Designing a minibinder for a cold-shock domain

The surface this binder covers is a stretch of beta sheet lined with aromatic side chains, with charged residues among them and on the neighbouring loops. It belongs to a cold-shock DNA-binding domain protein from Desulfocurvibacter africanus.

Target sequence: MNPLSMPDHPSQTNIAGKAPKRRGVVVWFHERRGYGFIRDETGEDVFVSWPDILRPGFKTLAQGEQVTFTLKPGEGGRKAAEVVPLQPSAEPPPHTVNS

Starting binder, a helical protein of 77 residues: SEESEEEIEEIVEEIFEKLSNSQLETLINFLIEDGYFDEEGDFFKELFERVKKQENSSARRRYYKELLMYLLLRRRR

The two are predicted to dock like this:
Amino acid sequence: MNPLSMPDHPSQTNIAGKAPKRRGVVVWFHERRGYGFIRDETGEDVFVSWPDILRPGFKTLAQGEQVTFTLKPGEGGRKAAEVVPLQPSAEPPPHTVNS
Amino acid sequence: SEESEEEIEEIVEEIFEKLSNSQLETLINFLIEDGYFDEEGDFFKELFERVKKQENSSARRRYYKELLMYLLLRRRR
């Protein structure tokens, strides 16, 4: 039984103008290109690219990985910022991507 | 390192196989926004808007694949 569902209100309150933290699961990430998608708790897909991943070393994500992130304002479509693994994972396979 | 047309085609096939229409739309949007295309950026935005208006979803998806291929081949600054 996973007690990890947050019953929370993701758009409830912004402190000091910062966007609220959200949870999601990586549904796809292309390591060579450095971009992919996170599915948030509402089922919406959110674009992520490698510069917005806050992980030391290799800035990649693995399918199925749980993350927290914020939404960037004002873009066409939804783009993630400050993407952080929710749990410390075993080190993913080391890959370096330039695109 | 410059990718050959064949390598880009393989990347496009992989992306196309994995992504839904909605995800392809979002990817194309950010490739155009972030792609440093100068004057071509306006052309790509107009083309993208035309493709989005295609009512047949299968045809629209095929056009997204062609647009993605074109964008990856033409990326530069």

Every structure and binding outcome here is computed, and nothing has been measured.

At the start, the binder's first helix lies along the target's W28, H30 and R33. Its second helix crosses the target's Y35, F37, D45 and F47 and reaches the loop from E75 to K79. Each design adds mutations to the running best, initially the starting binder, and is compared with it. Mutations always refer to binder positions.

The first design combines I11M and Q23L. I11, in helix 1, rests against target R33, while Q23, in helix 2, lies against target F37 and hydrogen bonds to target D45. Predicted affinity is far lower, and the model finds no reliable placement for the binder. Leucine cannot hydrogen bond with aspartate, which may contribute, though the methionine could also be responsible.

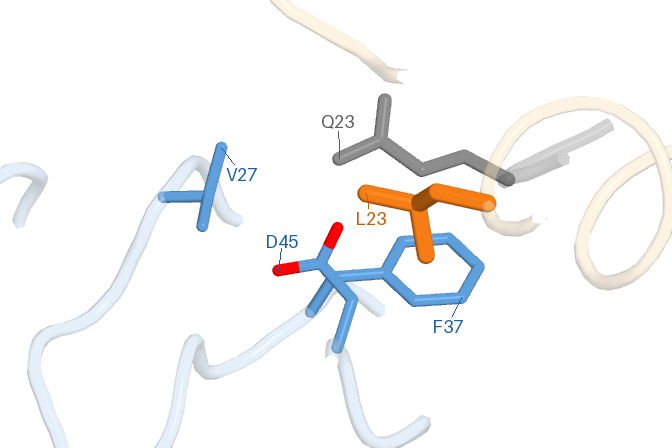
Q23L beside target V27, F37 and D45, with the old side chain in gray, the new one in orange and target residues in blue. Each close-up shows one of several predicted models, with close polar atoms joined by dashes; the text follows the consensus of the predictions, so the two can differ.

Next come E7W and Q23H. E7, in helix 1, only grazes target R32, and Q23 is the partner of target F37 and D45. This design comes out far behind in the prediction. With its position on the target uncertain, there are no new contacts to show whether the bulky tryptophan or the histidine is the problem.

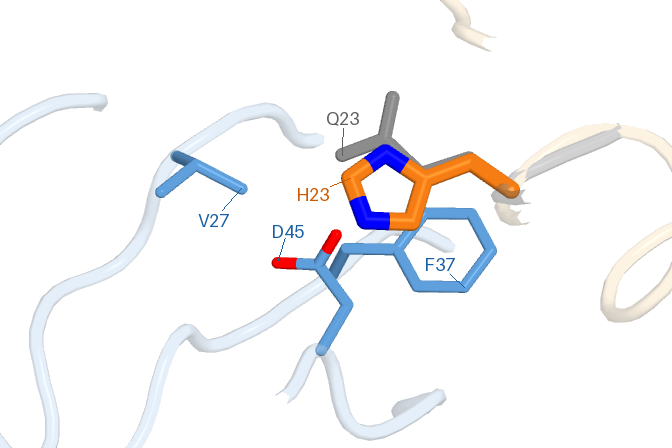
Q23H laid onto the earlier design's pose, near target V27, F37 and D45.

K18R and L27V both change contacts with aromatic rings. K18, in helix 1, lies on target W28, and L27, in helix 2, sits among target Y35, F37 and F47. By the model, the result is much less likely to bind and has no dependable pose. Valine is shorter than leucine and less suited to helices, so it may fill this space poorly, although K18R is not ruled out.

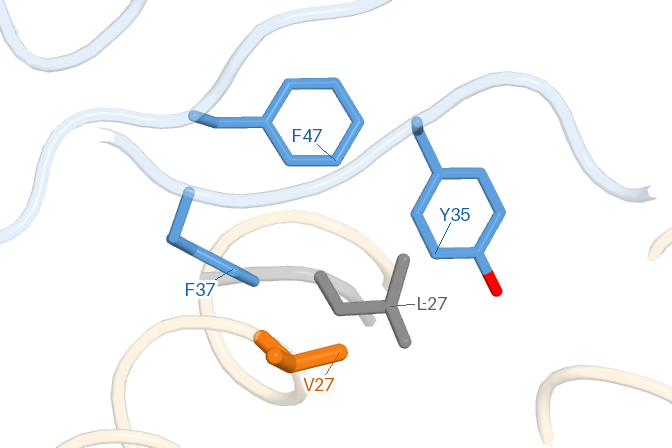
L27V among target Y35, F37 and F47.

Another design pairs E14K with R75L. E14, in helix 1, hydrogen bonds to target H30, whereas R75, in helix 4, has no consistent partner on the target. The modelled interface deteriorates sharply, leaving no trustworthy arrangement. One possible reason is that the lysine brings positive charge toward the target's R32 and R33.

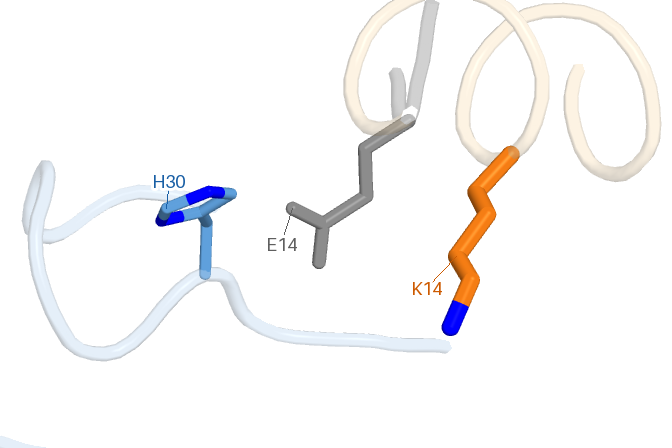
E14K next to target H30.

K18E and T26I replace the lysine on target W28 and a helix 2 threonine that touches target F37. Predicted affinity is far higher, and this becomes the running best. E18 still lies against target W28 and now hydrogen bonds to it, while I26 keeps the contact with target F37. Elsewhere, binder I11 picks up target H30, and binder L31 meets target Y35. Isoleucine plausibly suits a phenyl ring better than polar threonine does, and glutamate may suit this arginine-rich face better than lysine, but their shares of the gain cannot be separated.

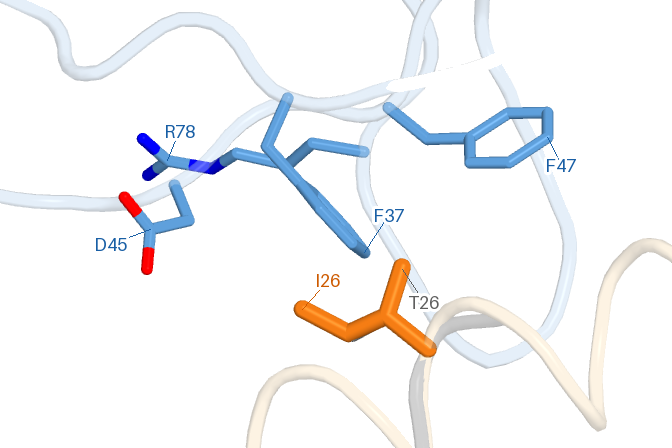
T26I with target F37, D45, F47 and R78.

On that background come Q23R and D42K. Q23 touches target F37 and hydrogen bonds to target D45, while D42, in helix 3, makes no lasting contact. The design comes out ahead in the prediction, so both mutations are carried forward. R23 forms a salt bridge with target D45 and lies against target V27 and F37, despite the nearby positive charge of target R39. K42 remains out of contact. Arginine's reach and charge offer the likelier explanation, though an indirect effect of D42K is possible.

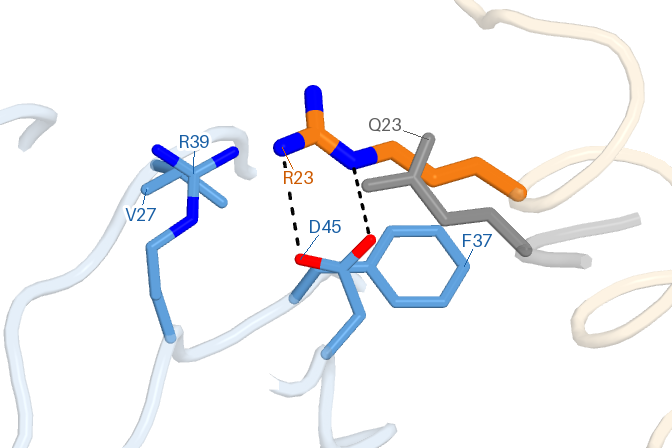
Q23R with target V27, F37, R39 and D45.

N21P, at the start of helix 2, and Y36D, in the loop after it, change residues with no regular hold on the target. Predicted affinity is lower. Neither replacement engages the target, but binder L31 loses its contact with target Y35. Changes around the ends of a helix may alter how it sits, even from outside the interface.

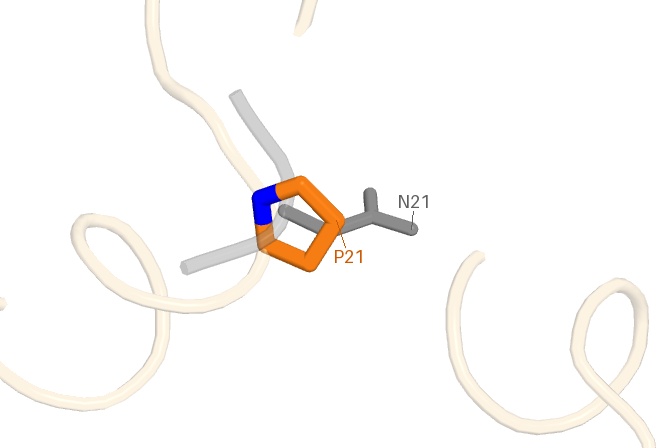
N21P, with no target residue close enough to be drawn.

E18M and I26V exchange the glutamate hydrogen bonded to target W28 and the isoleucine on target F37. The pair falls far behind in the prediction, and the binder cannot be placed with confidence. Valine offers the phenyl ring less surface, and methionine removes a negative charge, but which matters is unclear.

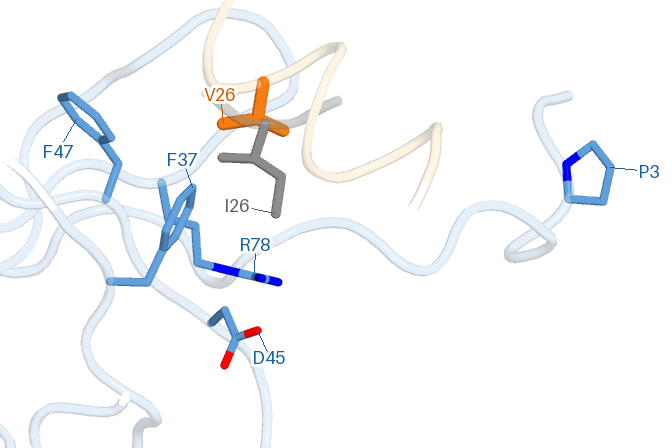
I26V with target residues including F37, D45 and F47.

E7D and E18A shorten two glutamates in helix 1. In the running best, E7 forms a salt bridge with target R32, and E18 hydrogen bonds to target W28. Predicted affinity is about the same, and the running best stays. D7 makes no stable contact, while A18 still touches the tryptophan. Neither the salt bridge nor the hydrogen bond therefore seems essential, which suggests that the earlier gain owed more to I26 or to removing K18.

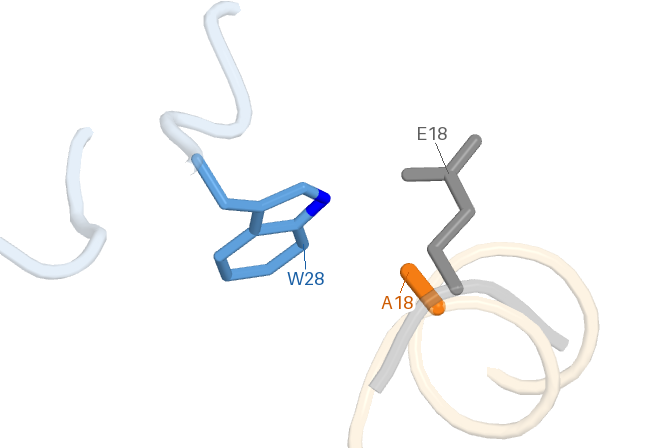
E18A beside target W28.

E14D and R23K both preserve charge. E14 is the hydrogen bond partner of target H30, and R23 contacts target V27, F37 and D45. The modelled interface deteriorates badly. D14 only brushes the histidine, and K23 keeps the salt bridge to target D45 and the contact with target F37 but no longer reaches target V27. Length and shape apparently matter beyond charge at one or both positions.

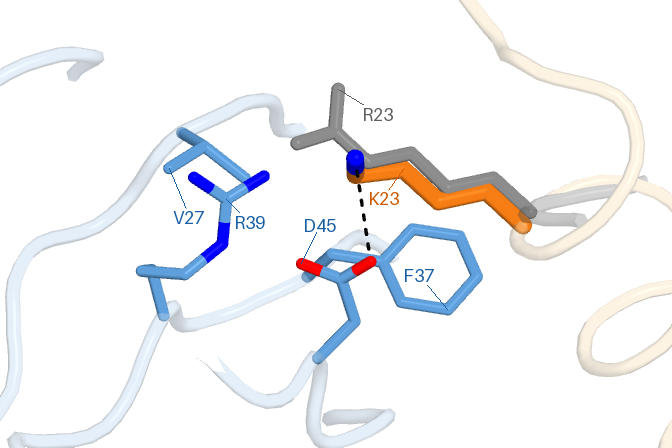
R23K with target V27, F37, R39 and D45.

F30E and E33R sit further along helix 2. F30 nestles against target F47, R78 and K79, and E33 lies near the like charge of target E75. The model rates this design less likely to bind. Yet E30 forms a salt bridge with target K79 while still touching target F47, and binder R33 pairs with target E75. These charge pairs probably fail to repay the loss of phenylalanine's broad nonpolar face.

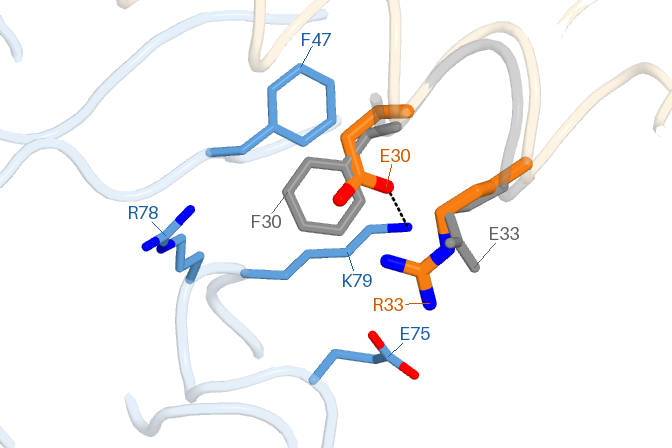
F30E and E33R with target F47, E75, R78 and K79.

E3V and D34Y each replace an acid in a salt bridge: E3, near the binder's N terminus, pairs with target R33, and D34, in helix 2, with target K79. Predicted affinity is much lower. V3 has no persistent contact, and Y34 leans on the lysine without balancing its charge. Binder E14 gains a salt bridge to target R32, but this seems too little to offset the lost pairings.

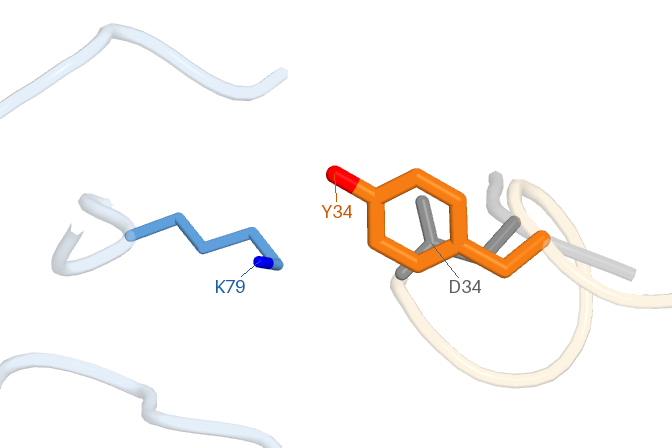
D34Y next to target K79.

F30L and L72E alter the ring that meets target F47, R78 and K79 and a helix 4 leucine resting on target R33. In the prediction, the design lands far behind. L30 retains target F47 and K79 but misses R78. E72 forms a salt bridge with target R33 and a hydrogen bond with target Y35. Meanwhile, binder I15 gains target H30, binder R23 loses target V27, and binder R75 comes near the positive target R33. Lost packing and added repulsion may outweigh the new polar bonds.

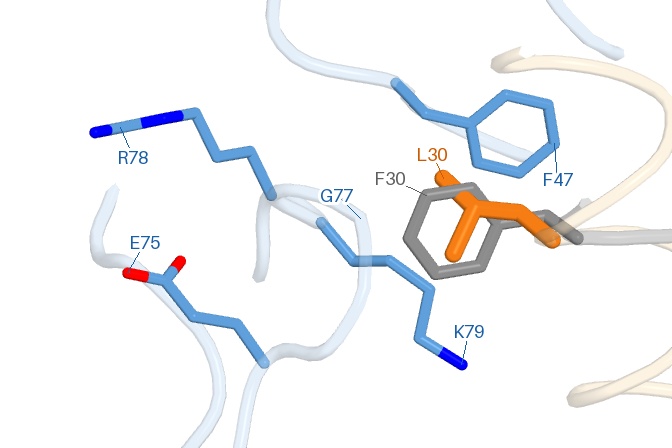
F30L with target residues including F47, R78 and K79.

L27M and F30N lie about a helical turn apart. L27 now touches target Y35 and F47, and F30 covers target F47, R78 and K79. The modelled interface deteriorates. M27 spreads across target W28, Y35, F37 and F47, but N30 lacks the contact with target R78, and binder R23 slips off target V27. Methionine's wider reach may not make up for a small polar residue at position 30.

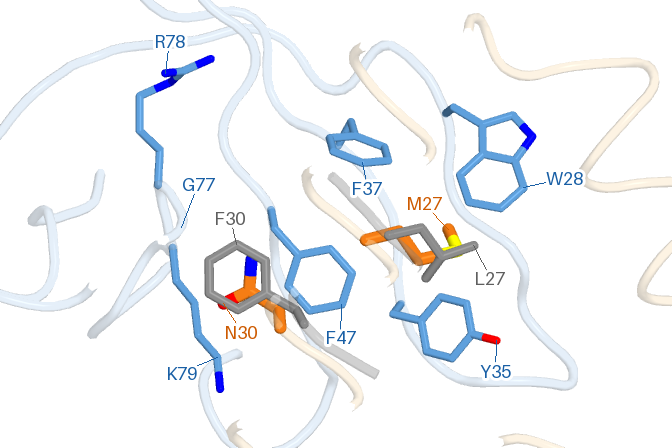
F30N and L27M with target residues including W28, Y35, F37, F47 and K79.

I26L and F30H put an isomer in place of the isoleucine on target F37 and a different ring against target F47, R78 and K79. Predicted affinity is lower. L26 touches target F37 and D45, and binder N29 hydrogen bonds to the backbone of target G76. H30 keeps target F47 and K79 but loses R78, as the other replacements did. That pattern points to phenylalanine's size and nonpolar surface, though each replacement came with a second mutation.

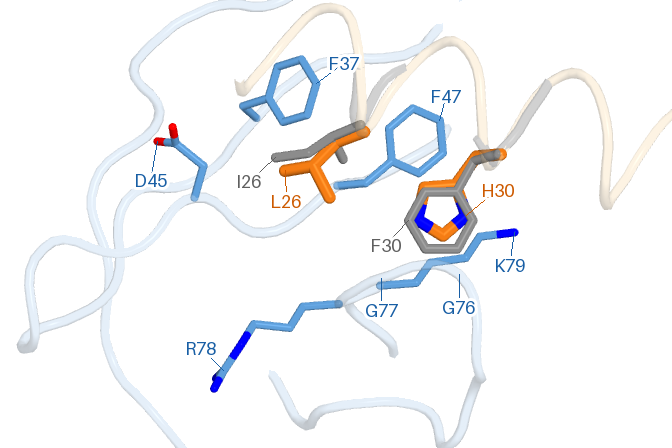
F30H and I26L with target residues including F37, D45, F47, R78 and K79.

In I15V with R23W, the outgoing residues are a helix 1 isoleucine on target W28 and Y35 and the arginine paired with target D45. This design is far less likely to bind, by the model, and no convincing complex emerges. Tryptophan cannot supply the salt bridge, and valine offers the rings less surface, so either could contribute.

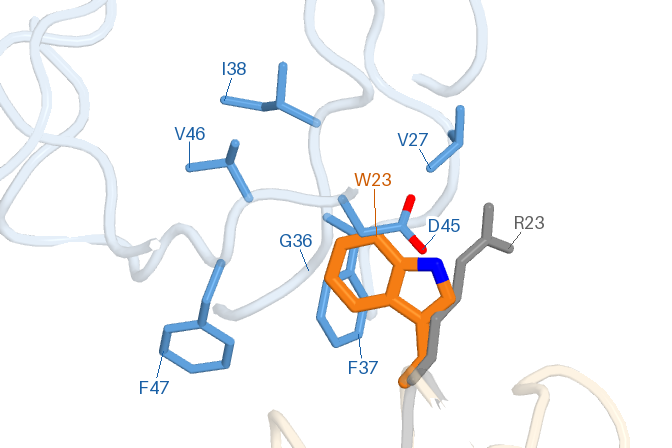
R23W laid onto the earlier design's pose, near target V27, F37, D45 and F47.

E7L and L19G change the glutamate paired with target R32 and a leucine between helices 1 and 2 that touches target W28 and F37. Predicted affinity is far lower, with the binder's placement unresolved. Since the E7 salt bridge was lost earlier at no evident cost, suspicion falls on glycine, which removes a nonpolar side chain and can loosen the turn.

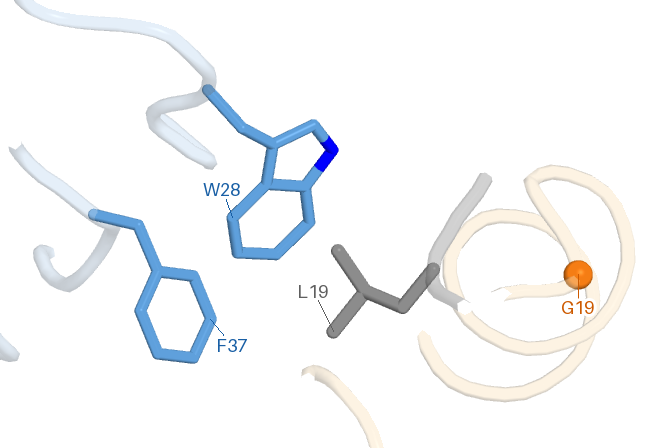
L19G laid onto the earlier design's pose, beside target W28 and F37.

R23I and E25I both introduce isoleucine into helix 2. R23 spans target V27, F37 and D45, while E25 has no settled contact. The design finishes far behind in the prediction, without a credible pose. Leaving target D45 unpaired is a plausible cause, and the beta-branched residues may also strain the helix.

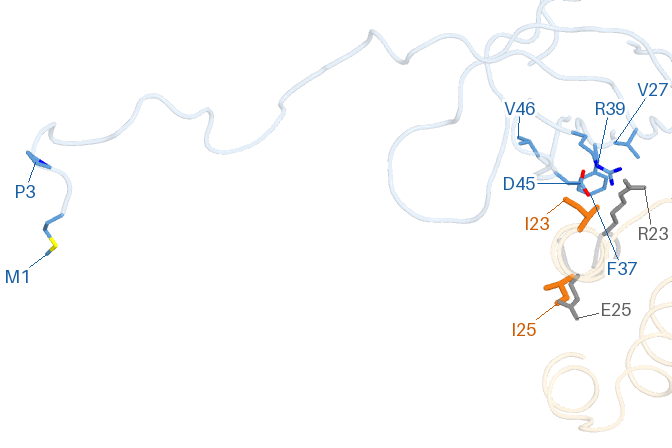
R23I and E25I with target residues including V27, F37, R39 and D45.

E14Q and I26E swap out the hydrogen bond partner of target H30 and the isoleucine on target F37. The modelled interface deteriorates severely, and no new contacts can be trusted. A carboxylate is probably a poor neighbour for the phenyl ring, although neutralising E14 may add to the cost.

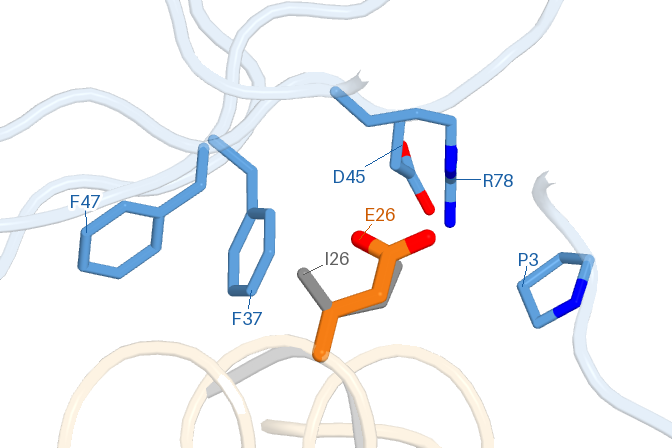
I26E laid onto the earlier design's pose, near target F37, D45, F47 and R78.

The best design overall is the sixth, carrying K18E, Q23R, T26I and D42K. Its predicted affinity is far higher than the starting binder's, and its interface is modelled with confidence.

Final sequence: SEESEEEIEEIVEEIFEELSNSRLEILINFLIEDGYFDEEGKFFKELFERVKKQENSSARRRYYKELLMYLLLRRRR

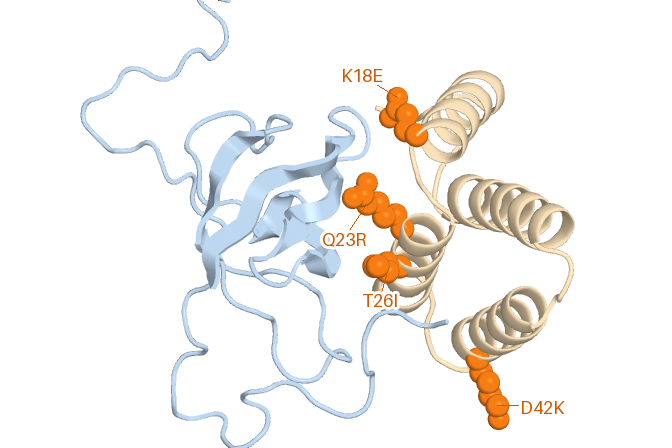
The whole final complex, with the target in pale blue, the binder in pale orange and side chains that differ from the start as orange spheres.

The predictions favor a binder that covers this target's aromatic residues with substantial nonpolar side chains, though paired mutations make each position's role an inference. Binder I15 and L19 cover target W28, binder L19 and I26 meet target F37, and binder L27 and L31 lie on target Y35. Phenylalanine is preferred at binder position 30, where it spans target F47, R78 and K79.

Around that core, the predictions favor arginine at binder position 23, reaching both target D45 and V27, glutamate at 14 for target H30, and acids at 3 and 34 for target R33 and K79. Positions 7 and 18 look more forgiving, accepting aspartate and alanine together. The changes to avoid are shrinking the nonpolar core or making it polar, placing a hydrophobic residue at position 23, and giving up packing in exchange for an extra salt bridge.